Substitutions in an antibody Fv against a bacterial MoaD/ThiS family protein

Target, a MoaD/ThiS family protein: MKIKVELKGFPIVSDVIGKKSLELDIDGRTLSDVIENLIGLYGTKVKEAFYDEKGRFDPIIQVALNGKTFVSPEEFGRPILQDGDTVAFLLLLAGG

Starting Fv, numbered sequentially along each chain: VH: QVQLVQSGAEVKKPGSSVKVSCKASGYTSTSSAIHWVRQAPGQGLEWMGWIFLKTGYTQYNEKFKGRVTITADKSTSTAYMELSSLRSEDTAVYYCARTDLYGAYWGQGTTVTVSS VL: DIQMTQSPSSLSASVGDRVTITCKASQNVIYPVAWYQQKPGKAPKSLISSGNRLESGVPSRFSGSGSGTDFTLTISSLQPEDFATYFCQQNFDAPYTFGQGTKVEIK

Predicted starting complex, target first:
């Protein structure tokens, strides 16, 4: 399925990739599949941006689906994605 | 609870530099972003740039590119913003804001006055 | 750069009134904007994160809504402590610009 990835709000990764947005063709329906695909394409610096030393997804990174639904890391394994969905990774000034 | 304490007010001459500090107390995490925001007298808020403490990555508003430098010292839990080549238009209150997994916190502000 | 335009620039209201502040982006921003409260002589206070999520300790009378280019902060029943200036901010693309502010005054 085709997933749009938006990285304008997470320039650490967009600078590594050289793109502020991209389209992925993934074999799966989960946010974990999107993240694994990005790491596989662009390497360990992408992994280090997303994960802490203990392998946990960094909680300061916000994940938004289609500009409205924010998804917690506990839900990254759920098959919630549909073809043409937009996934954004953000470091926000207002966190929590 | 995280509290941010900024360095004191400064009076500077045009052409000089200022370095404002922002020290966090309480819990601190490398998974934190430190933003710098300024407010000129009677004006709104202006984003200057940020640093991601985990990686040291910085991003600046292009308006200030070449004049602003944001750094952090993890050992003292202190972030810094240095603004060079000061002009009268740089007279403002400078705020640091920290975001982490517990919320967003603002420093008390540092008044920088640039006058000849 | 994405410009954020708030309306109105100021308003007068009474305690108990429903207050609505709008924020318009110059281009489509994918995520809801953040909202801040600032009282005279004080630092800004974060009210609502970009996910329309209330910050810890913020009363439920505050809510954010909207998408695309048009966003709204609503105070359902204005309280004496709510008289302040309010700012929106987009976090979609750097520079992460603020609106010019909306001053809410007592009538």
């Amino acid at each position: 399925m085709k997933i749009k990835v938006e990285l304008k709000g997470f320039p650490i990764v967009s600078d590594v990739i050289g793109k502020k947005s991209l389209e992925l063709d993934i074999d799966g329906r989960t946010l974990s599949d999107v993240i694994e695909n990005l790491i596989g394409l662009y390497g360990t610096k992408v992994k280090e941006a997303f994960y802490d030393e203990k392998g946990r997804f960094d909680p300061i990174i916000q994940v938004a689906l289609n500009g409205k639904t924010f998804v917690s890391p506990e839900e990254f394994g759920r098959p919630i994605l549909q073809d043409g969905d937009t996934v954004a990774f953000l470091l926000l000034l207002a966190g929590g | 609870q995280v509290q941010l304490v900024q360095s004191g007010a400064e009076v500077k001459k045009p052409g000089s530099s200022v370095k404002v500090s922002c020290k966090a107390s309480g819990y601190t995490s490398t998974s934190s972003a430190i933003h710098w925001v300024r407010q000129a007298p009677g004006q709104g808020l202006e984003w200057m740039g940020w640093i991601f403490l985990k990686t040291g990555y910085t991003q600046y508003n292009e308006k200030f590119k070449g004049r602003v430098t944001i750094t952090a010292d993890k050992s003292t839990s202190t972030a810094y913003m240095e603004l060079s080549s000061l002009r009268s238009e740089d007279t403002a209150v400078y705020y640091c804001a920290r975001t982490d997994l517990y919320g967003a916190y603002w420093g008390q502000g540092t008044t920088v006055t640039v006058s000849s | 750069d994405i410009q954020m335009t708030q309306s109105p620039s100021s308003l007068s209201a009474s305690v108990g009134d429903r207050v609505t502040i709008t924020c318009k982006a110059s281009q489509n921003v994918i995520y809801p904007v953040a909202w801040y409260q600032q009282k005279p002589g004080k630092a800004p206070k974060s009210l609502i994160s970009s996910g329309n999520r209330l910050e810890s300790g913020v009363p439920s009378r505050f809510s954010g809504s909207g998408s695309g280019t048009d966003f709204t902060l609503t105070i359902s029943s204005l309280q004496p402590e709510d008289f302040a200036t309010y700012f929106c901010q987009q976090n979609f693309d750097a520079p992460y610009t603020f609106g010019q502010g909306t001053k809410v005054e007592i009538k």

All structures and binding changes here were computed, and none was checked by experiment.

1. Heavy-chain L101M with light-chain I30D/Y31F left predicted affinity about the same. M101 lay against target P59 as the leucine had, and F31 kept the tyrosine's contacts with target A64 and L90 while adding A88. D30 gave up the isoleucine's packing against target E6 and G67 and put a negative charge near E6. That repulsion may have offset a benefit elsewhere, or all three changes may have mattered little. The starting design remained the baseline.

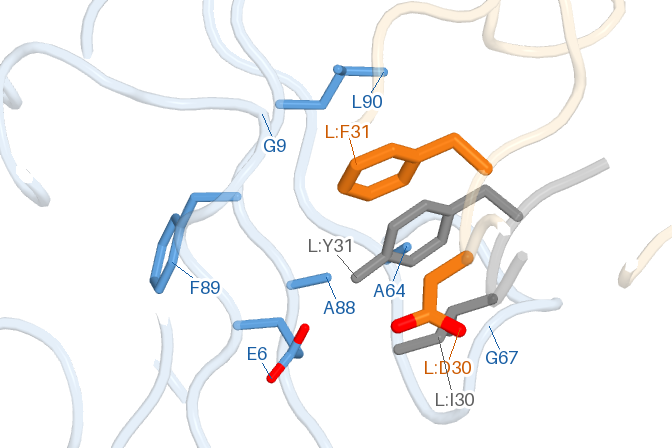
Light-chain Y31F and I30D near target E6, A64, G67, A88 and L90, with old side chains in gray, new ones in orange and target residues in blue. Throughout, dashed lines are the polar contacts of just the one model drawn; some don't hold up in repeat predictions, and the text doesn't count them.

2. Heavy-chain S31N/T99L with light-chain Y96P gave a large predicted loss. The variant could not be placed reliably on the target, so its contacts are unknown. In the baseline, S31 hydrogen-bonded to target D58, T99 sat against target L93 and A94, and Y96 only grazed the target. A larger residue at 99 might crowd that site, and proline might distort CDR-L3, but neither can be singled out.

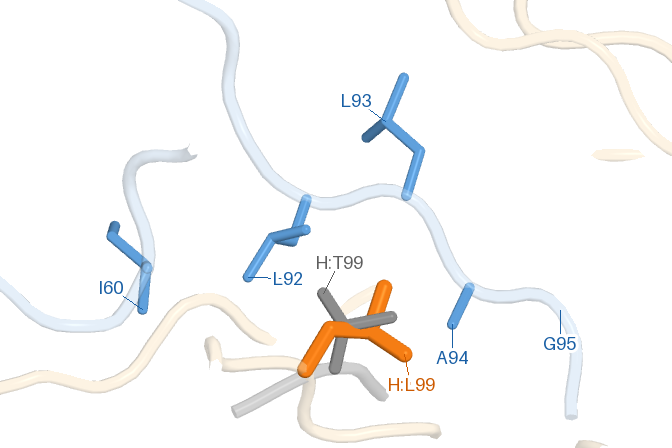
Heavy-chain T99L, shown with target I60 and L92 through G95.

3. Light-chain P32Y/R53Y/E55H made no appreciable difference in silico. All three original residues were at the fringe of the interface. Y32 now reached target L90, Y53 met target F70, and H55 contacted target G95 and G96, with a hydrogen bond to the G95 backbone. The contacts do not explain why this extra engagement brought no benefit, and the baseline was kept.

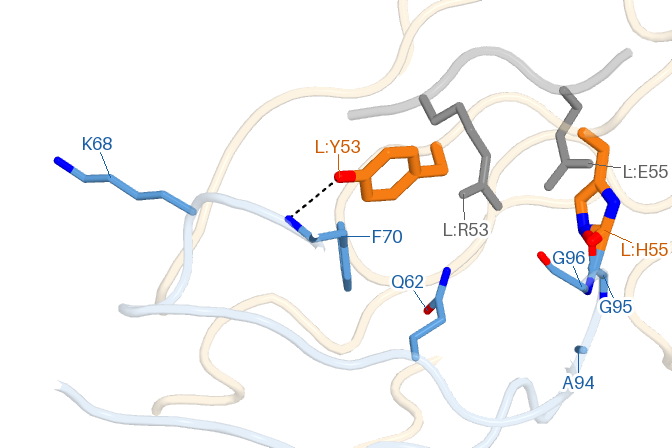
Light-chain R53Y and E55H near target Q62, F70, G95 and G96.

4. With light-chain I30S, predicted affinity held steady. The isoleucine had rested against target E6 and G67, whereas the small serine only brushed G67. Together with variant 1, this suggests that hydrophobic bulk at this CDR-L1 position contributed little.

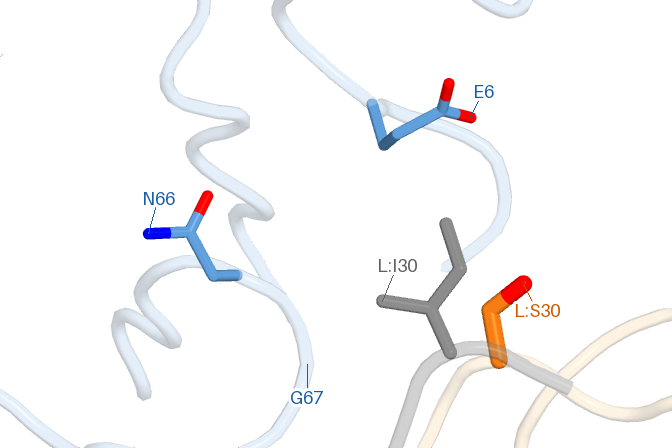
Light-chain I30S beside target E6, N66 and G67.

5. Light-chain Y96Q performed on a par with the baseline in silico. The CDR-L3 tyrosine had only skimmed target K8, G9 and P11, while the glutamine contacted target L93. Elsewhere, heavy-chain H35 gained a hydrogen bond to the L93 backbone, heavy-chain W50 met the same leucine, and light-chain S49 reached target G95. These additions did not add up to a predicted gain, and Y96 stayed.

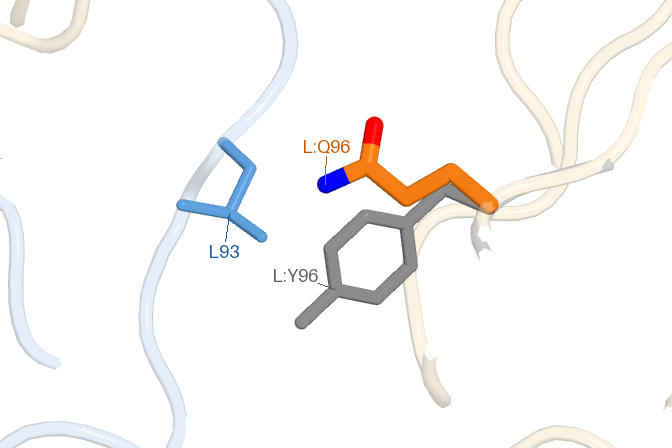
Light-chain Y96Q near target L93, with the old binder overlaid on the new pose.

6. Heavy-chain K54R produced a large predicted gain. The CDR-H2 lysine already formed a salt bridge with target D58 and hydrogen bonds to the backbone of target E48 and A49. Arginine kept these, added a hydrogen bond to the backbone of target Y51, and lay against target D52 and D58. Its broad guanidinium group can donate hydrogen bonds in several directions, which probably suits this cluster of backbone carbonyls and acidic side chains. Heavy-chain W50 lost its contact with target I12, evidently an affordable cost. This variant became the baseline.

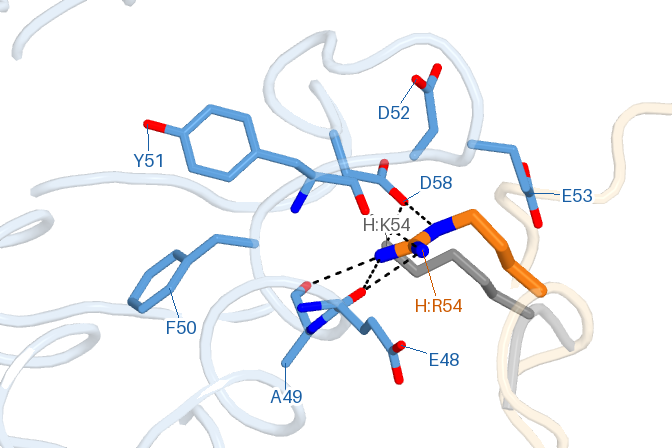
Heavy-chain K54R among target E48, A49, Y51, D52 and D58.

7. Predicted affinity fell sharply with heavy-chain R54S and light-chain E55R/Y96F. Serine was too short and lacked the charge to maintain the arginine's network, leaving just a glancing contact with target E48. R55 stayed peripheral, near target G95 and G96, and F96 touched target L93 as the tyrosine did in this baseline. Heavy-chain A104 gained contact with target G95, and light-chain F92 lost target E6. R54S is the likeliest cause given variant 6, although it was not tested alone.

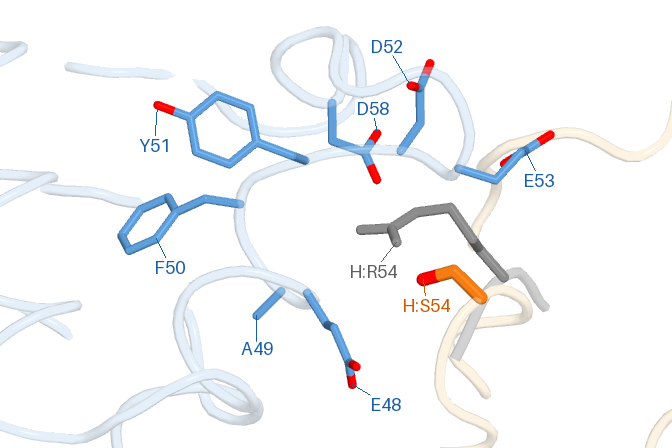
Heavy-chain R54S, shown with target E48, A49, Y51, D52 and D58.

8. Light-chain D93E was neutral in silico. The longer glutamate kept the contact with target K8 and formed a salt bridge with target K20, while heavy-chain T99 lost target L92 and light-chain Y31 lost target F70. The new ion pair may have been offset by those losses, or may have been worth little, as is common where water competes for the charges. The substitution was not adopted here.

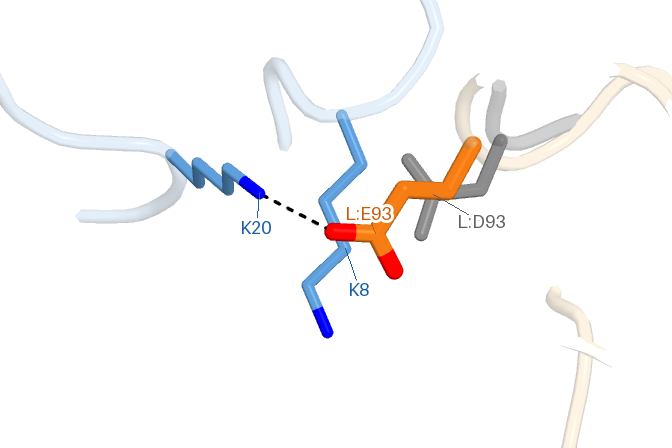
Light-chain D93E with target K8 and K20.

9. Heavy-chain L101F brought neither a predicted gain nor a loss. Phenylalanine sat against target P59, just as leucine did and as methionine had in variant 1. This CDR-H3 position seemed to accept hydrophobic side chains of different shapes without rewarding the larger ring.

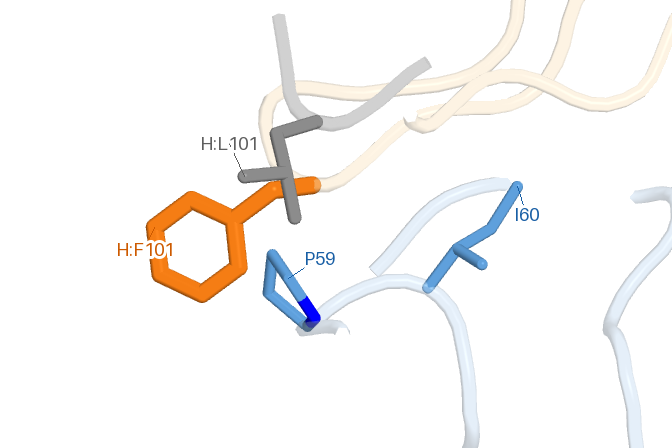
Heavy-chain L101F next to target P59 and I60.

10. Light-chain E55Q outperformed the baseline in silico. The CDR-L2 residue itself made only marginal contact, with target G96 before and A94 through G96 after. The clearer changes were nearby: heavy-chain D100 gained a backbone-to-backbone hydrogen bond with target G96, and light-chain S49 bonded to the backbone of target G95. Heavy-chain T99 lost target L92, and light-chain F92 lost target E6. A neutral amide may let the target's C-terminal tail settle more comfortably than an acid does. Removing the acid was no guarantee, since H55 and R55 had brought no gain, though both came with other substitutions. Q55 was carried forward.

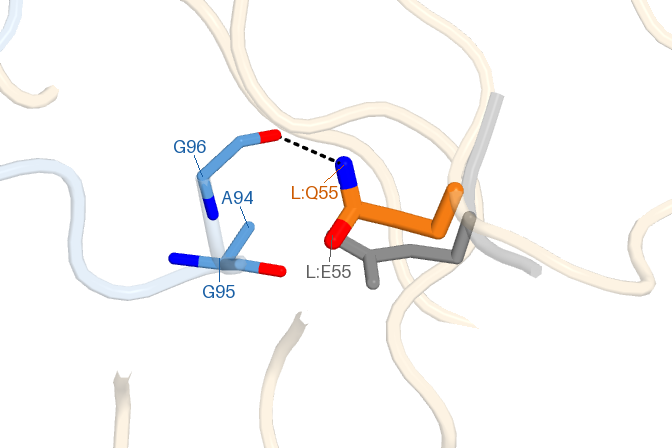
Light-chain E55Q near target A94, G95 and G96, with the old binder overlaid on the new pose.

11. Light-chain Y31F, this time alone, left predicted affinity essentially unchanged. The tyrosine contacted target G67, A88 and L90, whereas the phenylalanine kept L90 and otherwise met target Q62, F70 and L92. Either ring apparently served on this largely hydrophobic surface, with no evident need for the hydroxyl. Y31 was retained.

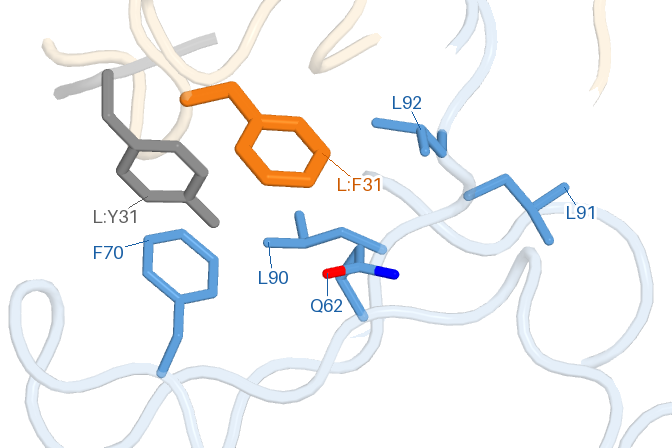
Light-chain Y31F near target Q62, F70, L90 and L92, with the old binder overlaid on the new pose.

12. Heavy-chain G103M underperformed in silico. Like the glycine, methionine only grazed target G95 and G96, and the one new contact was between light-chain R53 and target G96. The contacts do not account for the loss. Possibly CDR-H3 needed glycine's backbone freedom or small size beside the target's tail.

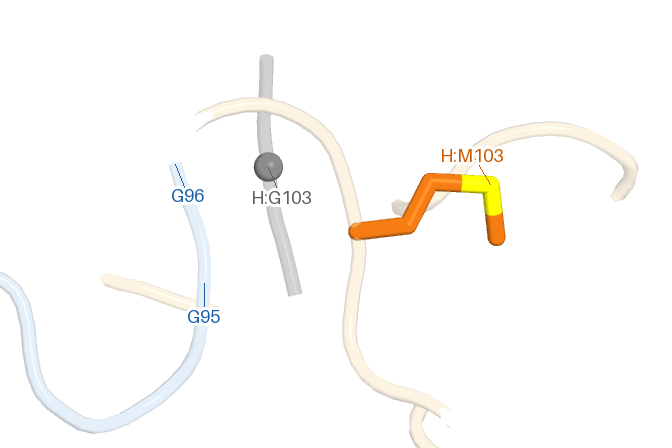
Heavy-chain G103M beside target G95 and G96.

13. A large predicted loss followed heavy-chain Y57E. The CDR-H2 tyrosine had covered target P11, I12 and D15 and hydrogen-bonded to D15. Glutamate retained only the I12 contact and brought its negative charge close to D15. Heavy-chain T99 also lost its hydrogen bond to the backbone of target L93. Losing both the ring and its hydrogen bond probably did the damage, perhaps compounded by repulsion.

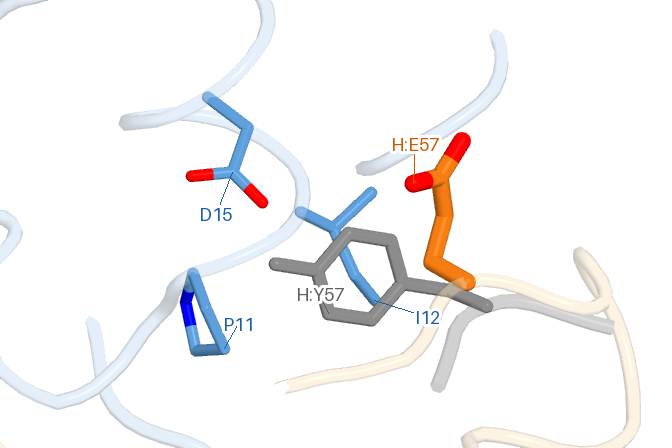
Heavy-chain Y57E facing target P11, I12 and D15.

14. Predicted affinity rose with light-chain N91T/F92L/D93E, all in CDR-L3. N91 had contacted target L92 and hydrogen-bonded to the backbone of target L91 and L93. Threonine gave up those interactions and rested against L93. At position 92, leucine took over the phenylalanine's contact with target K8. E93 lost K8 but kept the salt bridge to target K20, which D93 also made in this baseline. D93E had been neutral on an earlier baseline, hinting that positions 91 and 92 mattered more, but the contacts offer no clear explanation. All three substitutions entered the baseline.

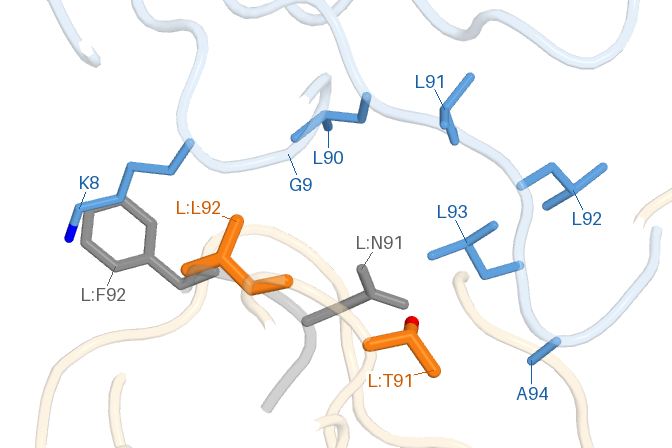
Light-chain N91T and F92L near target K8 and L91 through L93.

15. Heavy-chain R54K/Y102F with light-chain L92E underperformed by a wide margin in silico. Lysine kept the salt bridge to target D58 and the backbone bonds to target E48 and Y51, but lost the bond to A49 and the close packing against D52 and D58. F102, like the tyrosine, scarcely reached target G96. E92 moved from target K8 to L90, while light-chain I30 and T91 lost their contacts with target L90 and L93, respectively. The result fits the arginine preference seen in variant 6, though placing an acid against a leucine may also have contributed.

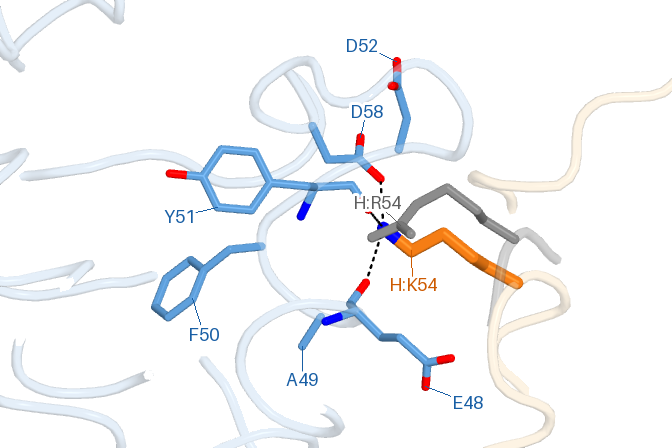
Heavy-chain R54K among target E48, A49, Y51, D52 and D58.

16. Heavy-chain H35A/D100A with light-chain L92Q caused a steep fall in predicted affinity. H35, in CDR-H1, had contacted target L93 and hydrogen-bonded to its backbone, and alanine did neither. The backbone bond from position 100 to target G96 also vanished, which suggests a shift, since alanine has the same backbone atoms. Q92 exchanged the contact with target K8 for a backbone bond to target G9. Heavy-chain S31 and T99 gained contacts, but heavy-chain R54 packed less closely with target D58, light-chain I30 lost target L90, and light-chain E93 lost its salt bridge. A weaker hold on the target's tail is a plausible cause, with no single substitution isolated.

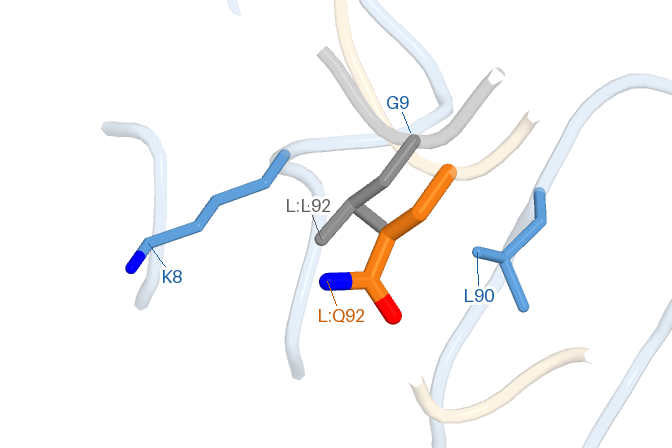
Light-chain L92Q near target K8, G9 and L90.

17. Heavy-chain Y57L resulted in a large predicted loss. Leucine preserved the contacts with target P11 and I12, and heavy-chain T55 also reached I12, but both the packing and the hydrogen bond with target D15 disappeared. No unfavorable charge was introduced this time. Read alongside variant 13, this suggests that the site needed tyrosine's combination of a flat ring and a hydroxyl able to reach D15.

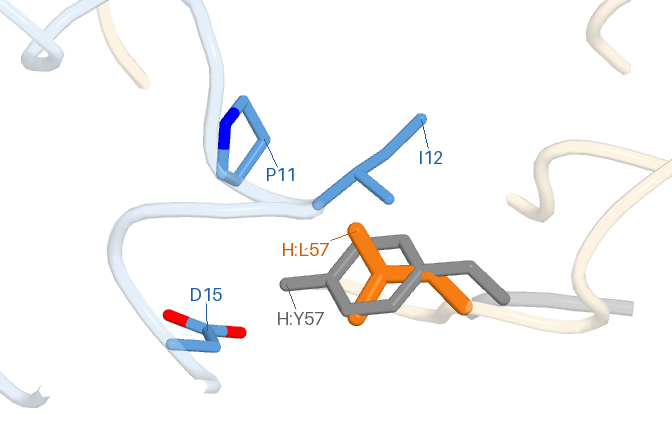
Heavy-chain Y57L facing target P11, I12 and D15.

The best design overall was variant 14, carrying heavy-chain K54R and light-chain E55Q/N91T/F92L/D93E. It showed a large predicted gain over the start, and its interface was modelled with confidence.

Final Fv: VH: QVQLVQSGAEVKKPGSSVKVSCKASGYTSTSSAIHWVRQAPGQGLEWMGWIFLRTGYTQYNEKFKGRVTITADKSTSTAYMELSSLRSEDTAVYYCARTDLYGAYWGQGTTVTVSS VL: DIQMTQSPSSLSASVGDRVTITCKASQNVIYPVAWYQQKPGKAPKSLISSGNRLQSGVPSRFSGSGSGTDFTLTISSLQPEDFATYFCQQTLEAPYTFGQGTKVEIK

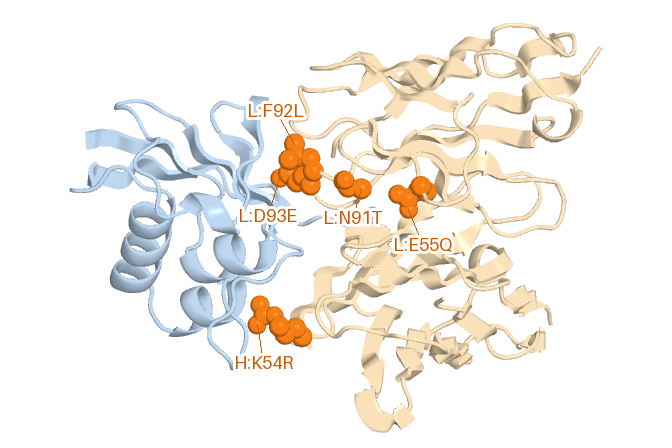
The final complex, with the target in pale blue, the binder in pale orange and the side chains that differ from the start as orange spheres.

The predictions most clearly favor two CDR-H2 side chains. Heavy-chain 54 did best as arginine, pairing with target D58 and bonding to the backbone of target E48, A49 and Y51. Heavy-chain 57 did best as tyrosine, covering target P11 and I12 while bonding to D15. Lysine or serine at 54 and glutamate or leucine at 57 are choices to avoid.

Around the target's tail, L93 through G96, the predictions favor glutamine at light-chain 55 and glycine over methionine at heavy-chain 103. Heavy-chain H35, T99 and D100 and light-chain S49 hydrogen-bonded to the tail's backbone in the final model and look worth keeping, though none was changed alone. In CDR-L3, light-chain T91, L92 and E93 were favored as a set, meeting target L93, K8 and K20, while glutamate or glutamine at 92 appeared only in variants with large predicted losses. There was more latitude at light-chain 30, at light-chain 31 between tyrosine and phenylalanine, and at heavy-chain 101 among hydrophobic residues. Extra contacts at the edge of the interface were not enough by themselves to raise predicted affinity.